# Fitting a minibinder to the helices of a UPF0342 protein

This site poses a problem of mixed chemistry. Phenylalanine, leucine and methionine side chains lie among glutamines and charged residues, so a binder has to cover greasy patches without stranding polar groups away from water. The target is the UPF0342 protein SAMN02745249_01401 from Carnobacteriaceae, or possibly one domain of it.

Target sequence: MANIYDTANQLEGELREAEQYKALAKAYEEIRADEAASEVLTEFQALQQTLYEKQQAGEEISEEEALQAQNVSGKMTENELTMELMEKERALNQVLNDINGIIMKPVQDIYQG

The binder has 63 residues and three helices.

Starting sequence: QSRAEFLMEYGESLLRRAEEEGDDEEHREAREAKEEAQRTGTPFAIIRFVTAAAIKLIRARRR

Here is the predicted structure of the unmutated complex.
Amino acid sequence: MANIYDTANQLEGELREAEQYKALAKAYEEIRADEAASEVLTEFQALQQTLYEKQQAGEEISEEEALQAQNVSGKMTENELTMELMEKERALNQVLNDINGIIMKPVQDIYQG
Amino acid sequence: QSRAEFLMEYGESLLRRAEEEGDDEEHREAREAKEEAQRTGTPFAIIRFVTAAAIKLIRARRR
């Protein structure tokens, strides 16, 4: 009889084999092979980091920074490869959300019980 | 916790503060972005939400 941590490790392995995981990995590979898409994704990742740092420091973003964020987000929707990345991220997140819902059922049962 | 959870909290705080300045149609775009971010959970949707909420707060403060 496997303990819950062995089961979790098996789930990790099965997730790596899921079509949604492979599709996301391929979308990243395609972006890295394309100079324009790589630049857009890099810009977006820098934006994420900036907003995270602002929150951690208790700082607010300026109007200039917010407008820049809109511009970067627009670039993500204008490039075919970054659009595919976003679609594959959504698909994988749905799988992860479904799994989390299953895992949380016994905890929810306690609160209802 | 996760970066996504921190950014969602940031956006929600910004939207709440913007809503304290008035109840109007200007917040609809930010609320729609929030719903999309909650539904999808992707980094892109979350950043769009945070950005929309920030813009509404900035505009509300300039009254």

All structures and effects on binding here are a model's plausible guesses, not measurements. Each candidate is made from, and compared with, the working design, meaning the best design so far.

## Contacts near the target's acidic loop

Does changing tyrosine 10 to asparagine leave predicted binding better or worse? This helix 1 tyrosine rests against target Gln55 and hydrogen-bonds to the backbone of Glu59.

Predicted binding is worse. Asn10 still meets target Gln55 but loses the hydrogen bond. A short polar side chain probably covers too little of this surface.

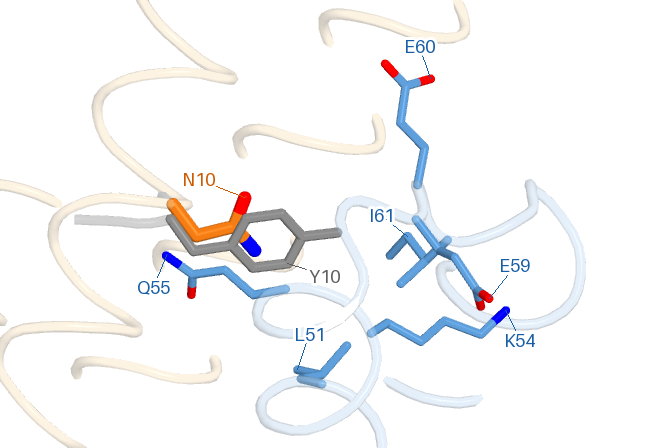
Tyrosine 10 (gray) to asparagine (orange), with target residues including Gln55 and Glu59 in blue. These views use one predicted model apiece and draw its polar contacts as dashes; only those that persist from model to model count as bonds in the text.

Does isoleucine 58 to proline improve modelled recognition of the target? The isoleucine, in helix 3, lies against target Glu63.

No, modelled recognition worsens. Pro58 makes no lasting contact, and because proline lacks a backbone NH, it may also disturb the helix.

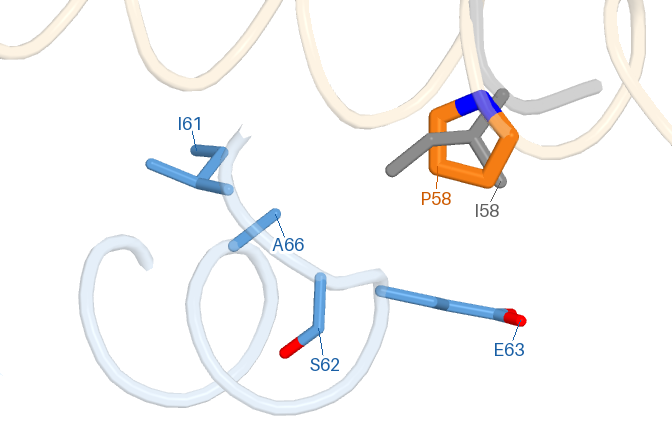
Isoleucine 58 to proline, near target Ile61, Glu63 and Ala66.

## Helix 3 and the loop before it

Do phenylalanine 44 to aspartate and arginine 62 to tyrosine together make a less effective predicted binder? Early in helix 3, binder Phe44 nestles among target Phe44, Ser73, Met76, Thr77 and Met86. At the far end, Arg62 forms a salt bridge with target Glu63.

Yes, it is predicted to be far less effective. No reliable pose emerges, so the new contacts are unknown. A charge in a largely nonpolar pocket is a plausible cause, though either substitution could contribute.

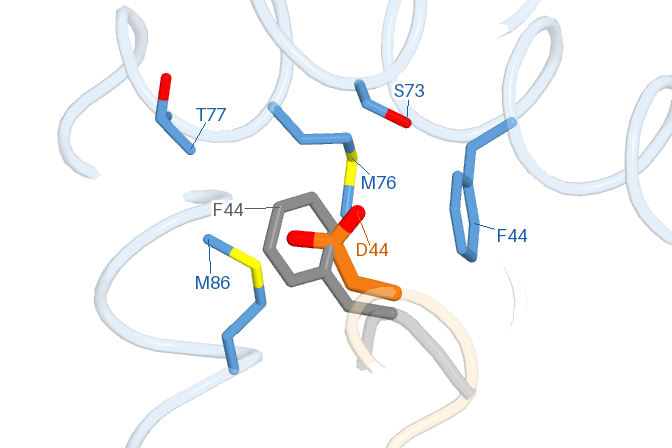
Phenylalanine 44 to aspartate, overlaid on the earlier design's pose beside target Phe44, Met76 and Met86.

How do threonine 42 to aspartate and threonine 51 to leucine change computed affinity? The binder's loop residue Thr42 touches target Glu89 and Arg90, while Thr51 in helix 3 touches target Ala69 and Gln70.

They lower computed affinity. Asp42 gains a salt bridge to target Arg90 but leaves Glu89, and Leu51 keeps only target Ala69. Other binder residues lose a hydrogen bond to target Asn93 and contacts with target Phe44 and Ser73, suggesting that the pair unsettles the fit.

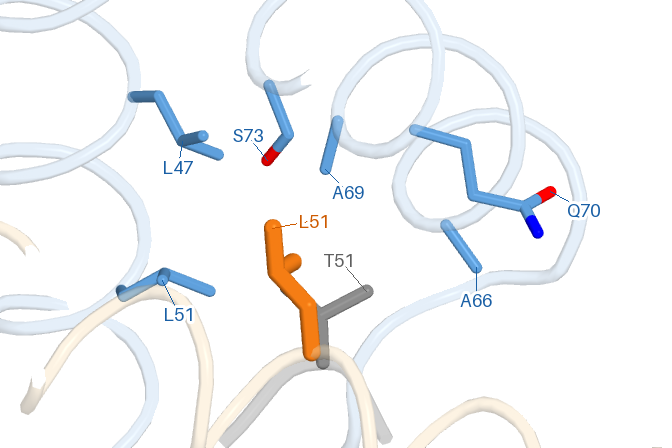
Threonine 51 to leucine, near target Ala69, Gln70 and Ser73.

## The binding faces of helices 1 and 3

Would leucine 7 to phenylalanine with arginine 62 to leucine strengthen the modelled grip? Leu7, in helix 1, contacts target Leu51, and Arg62 pairs with target Glu63.

No, the modelled grip weakens. Phe7 reaches target Gln48, Leu51 and Tyr52, but helix 1 loses its hydrogen bonds to target Gln55 and Glu59, and Leu62 only grazes target Glu63. The lost polar interactions may outweigh the added packing.

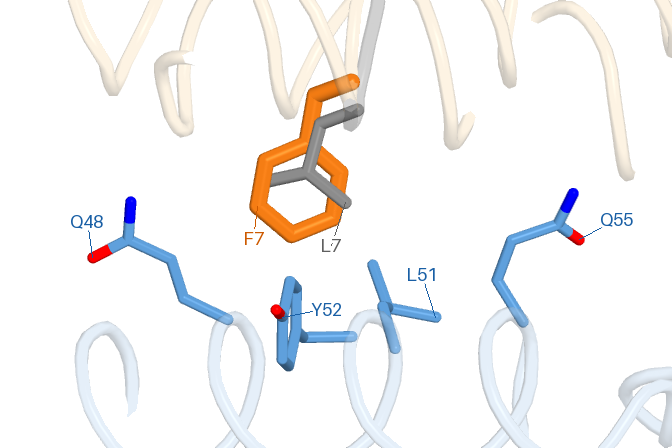
Leucine 7 to phenylalanine, beside target Gln48, Leu51 and Tyr52.

In which direction do phenylalanine 44 to serine and leucine 57 to glutamine move predicted binding? Binder Phe44 fills the methionine-lined pocket, whereas Leu57, later in helix 3, just brushes target Glu60.

Predicted binding falls sharply. Ser44 hydrogen-bonds to target Glu89 but keeps only target Phe44 and Met86 from the pocket, and Gln57 has no stable partner. An underfilled pocket is the likely cost, although this candidate does not isolate it.

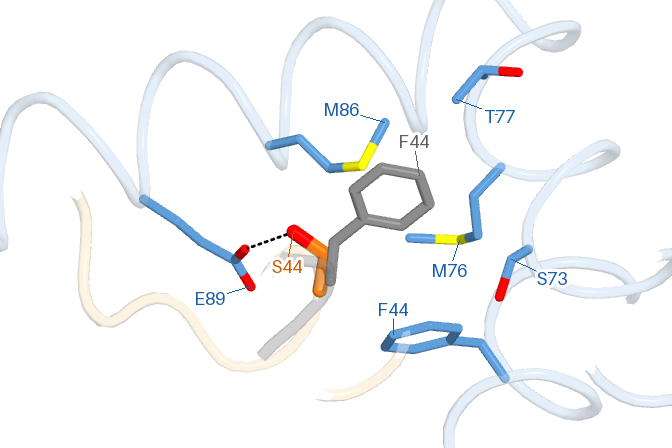
Phenylalanine 44 to serine, with target Phe44, Met76, Met86 and Glu89.

Is predicted binding better or worse with isoleucine 55 to tyrosine? This helix 3 isoleucine sits against target Ala66 and Gln70.

It is predicted to be worse. Tyr55 merely skims target Leu67 and Gln70, and binder Pro43 loses touch with target Phe44. The ring seems too bulky to settle where isoleucine does.

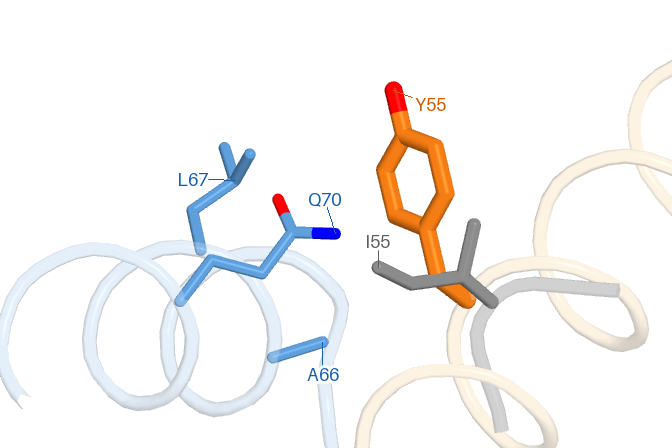
Isoleucine 55 to tyrosine, near target Ala66, Leu67 and Gln70.

Does leucine 7 to valine confer better computed recognition? The leucine's partner is target Leu51.

No, computed recognition declines. Val7 touches both Leu51 and Tyr52 of the target, but the backbone hydrogen bond from binder Phe6 to target Gln55 disappears, as it does in the Phe7 candidate. Leucine's shape may seat helix 1 better.

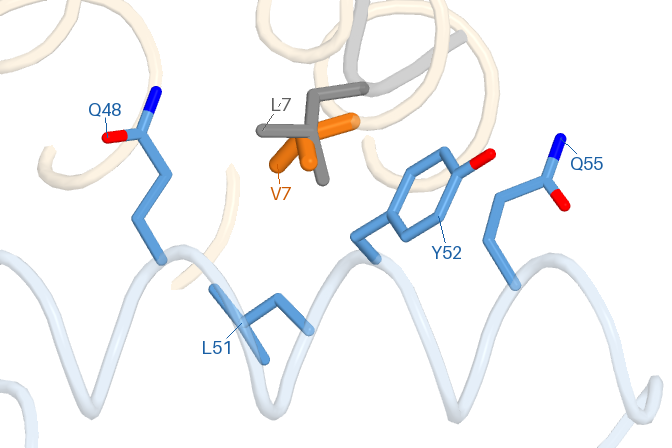
Leucine 7 to valine, beside target Leu51, Tyr52 and Gln55.

Is phenylalanine 6 to valine expected to make the binder less effective? This helix 1 residue leans on target Tyr52 and Gln55 and makes that backbone hydrogen bond.

No, it is expected to bind more effectively, and Val6 enters the working design. Valine keeps both packing partners without the hydrogen bond. The contacts do not explain the gain.

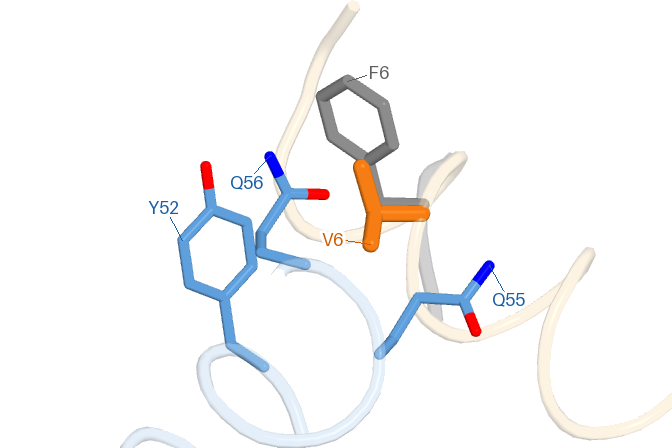
Phenylalanine 6 to valine, with target Tyr52, Gln55 and Gln56.

## Around target Phe44

How does phenylalanine 44 to isoleucine, on its own, change predicted affinity? The binder's ring spans the pocket, touching target Phe44, Ser73, Met76, Thr77 and Met86.

It greatly lowers predicted affinity. Ile44 retains all those partners except Thr77, and new contacts elsewhere, including a salt bridge from binder Arg59 to target Glu63, do not compensate. The pocket apparently needs the size and flatness of a ring as well as its nonpolar character.

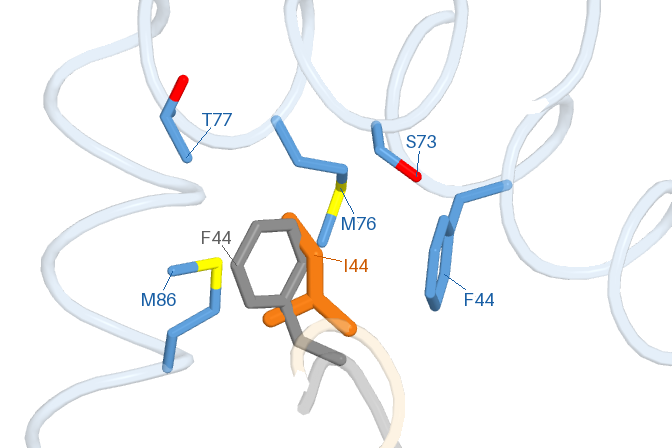
Phenylalanine 44 to isoleucine, among target Phe44, Ser73, Met76, Thr77 and Met86.

Would proline 43 to methionine with valine 50 to isoleucine tighten the modelled grip? In helix 3, Pro43 touches target Phe44 and Val50 touches target Leu51.

Yes, the modelled grip strengthens, and both substitutions are carried forward. Met43 reaches target Gln48 as well as Phe44, while Ile50 stays on target Leu51. Larger nonpolar side chains may fill spare room, but neither can be credited alone.

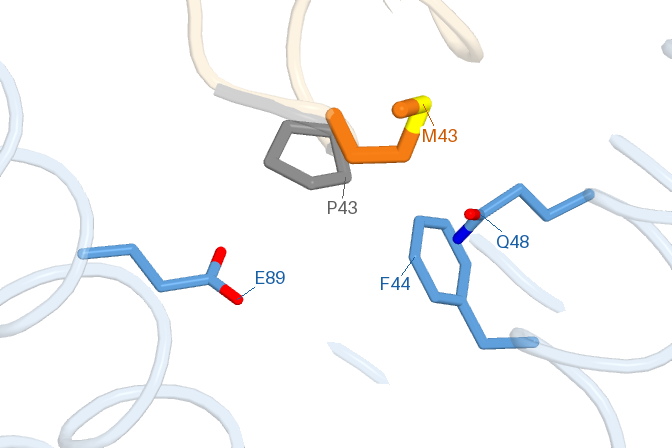
Proline 43 to methionine, near target Phe44, Gln48 and Glu89.

## Arginines on helices 1 and 2

Which way, if any, does arginine 3 to proline shift computed binding? Near the start of helix 1, Arg3 hydrogen-bonds to target Gln49 and lies against Tyr52.

Computed binding stays about level, and the working design keeps arginine. Pro3 has no persistent contact, so those interactions probably add little. A helix's first turn also tends to tolerate proline.

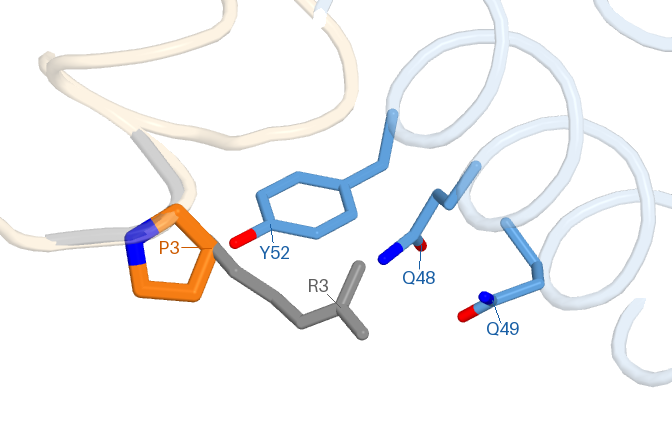
Arginine 3 to proline, near target Gln49 and Tyr52.

Does arginine 39 to glutamine leave predicted binding better or worse? In helix 2, Arg39 holds its positive charge close to that of target Arg90.

Neither: predicted binding looks about equal, and the substitution is not kept. Gln39 removes the like-charge pairing but finds no steady partner. Water may already screen the repulsion.

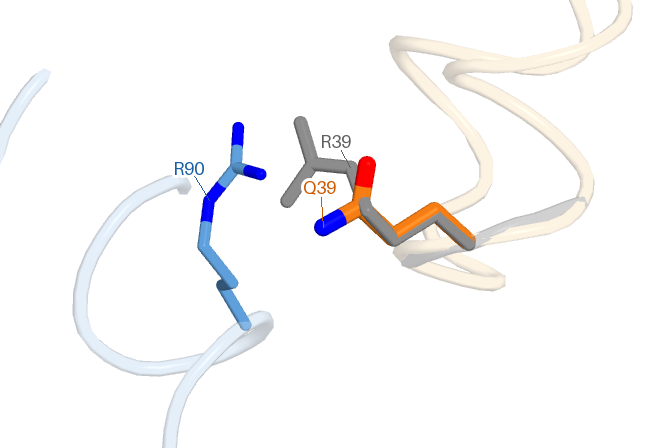
Arginine 39 to glutamine, beside target Arg90.

## The target helices flanking the acidic loop

Does tyrosine 10 to methionine improve modelled recognition? In the working design, Tyr10 now contacts target Gln55 and Ile61 and hydrogen-bonds to the backbones of Glu59 and Ile61.

Yes, modelled recognition improves, and Met10 is adopted. It gives up the hydrogen bonds and lies against target Leu51 and Gln55, while binder Val6 and Leu14 gain contacts with target Gln56 and Ile61, respectively. Asparagine also loses the hydrogen bonding here, so methionine's flexible, nonpolar reach is the likely difference.

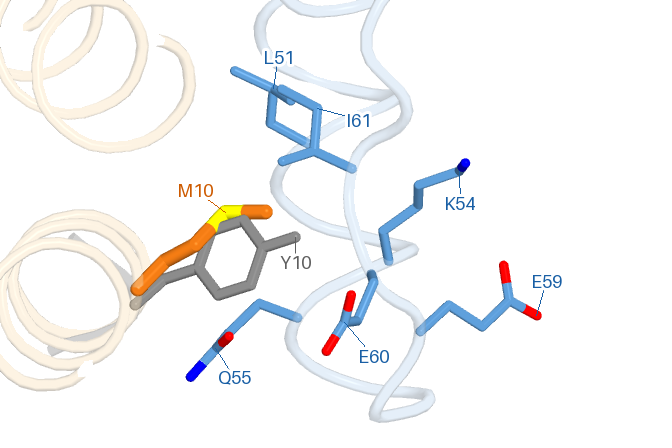
Tyrosine 10 to methionine, with target Leu51, Gln55, Glu59 and Ile61.

Does threonine 51 to isoleucine make predicted binding less effective? The binder's threonine rests on target Ala69 and Gln70.

No, it is predicted to be about equally effective, and Thr51 stays. Ile51 keeps the same partners, perhaps because it branches as threonine does. Elsewhere, target Ile61 trades its contacts with binder Leu14 and Ala54 for Met10.

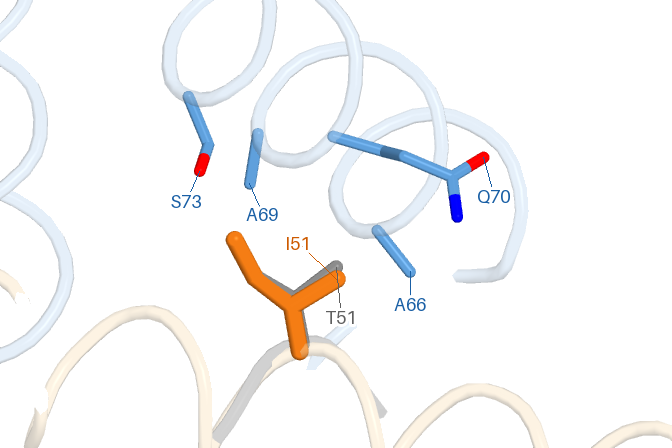
Threonine 51 to isoleucine, beside target Ala69 and Gln70.

How do leucine 7 to tyrosine and arginine 62 to glutamate change expected affinity? Leu7 now touches target Leu51 and Tyr52, and Arg62 still pairs with target Glu63.

Expected affinity drops steeply. Tyr7 adds packing on target Gln48 and a hydrogen bond to its backbone, but Glu62 faces target Glu63 with a like charge, and binder Val6, Leu14 and Met43 each lose packing. Repulsion and crowding may both contribute.

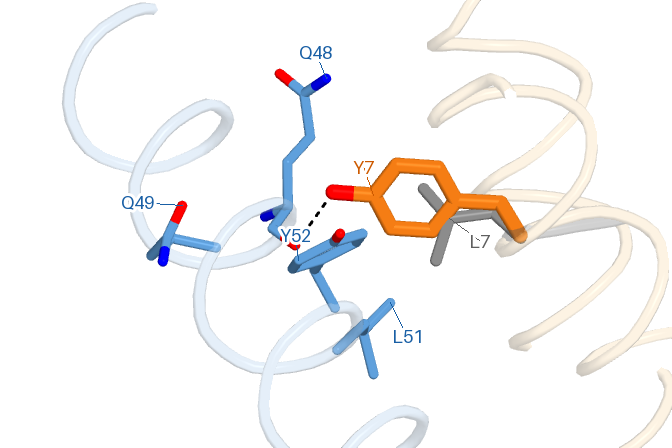
Leucine 7 to tyrosine, near target Gln48, Leu51 and Tyr52.

## The whole interface

The best design combines phenylalanine 6 to valine, tyrosine 10 to methionine, proline 43 to methionine and valine 50 to isoleucine. It is predicted to bind far better than the starting design, with a confidently modelled interface.

Final sequence: QSRAEVLMEMGESLLRRAEEEGDDEEHREAREAKEEAQRTGTMFAIIRFITAAAIKLIRARRR

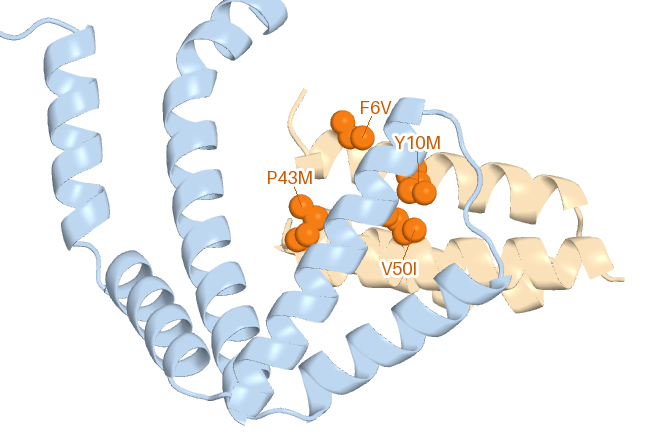
The final complex, with the target pale blue, the binder pale orange and the substituted side chains as orange spheres.

The predictions favor a nonpolar core with closely matched shapes. Binder Phe44 appears to anchor it in the pocket lined by target Phe44, Met76 and Met86, where even isoleucine falls well short. Met43 and Ile50 are favored as a pair. On helix 1, the preference is for compact valine at 6, leucine at 7 and flexible methionine at 10, together covering target Leu51, Tyr52 and Gln55.

At the rim, binder Arg17 and Arg61 pair with target Glu60, and binder Arg62 with target Glu63. Keeping these charges looks sensible, though no candidate isolates their worth. Binder positions 3, 39 and 51 each tolerate the single substitution tried there. The predictions argue against small or polar residues at 44, asparagine at 10, a bulky ring at 55 and proline at 58, and, less certainly, against aromatics at 7 or an acid at 62.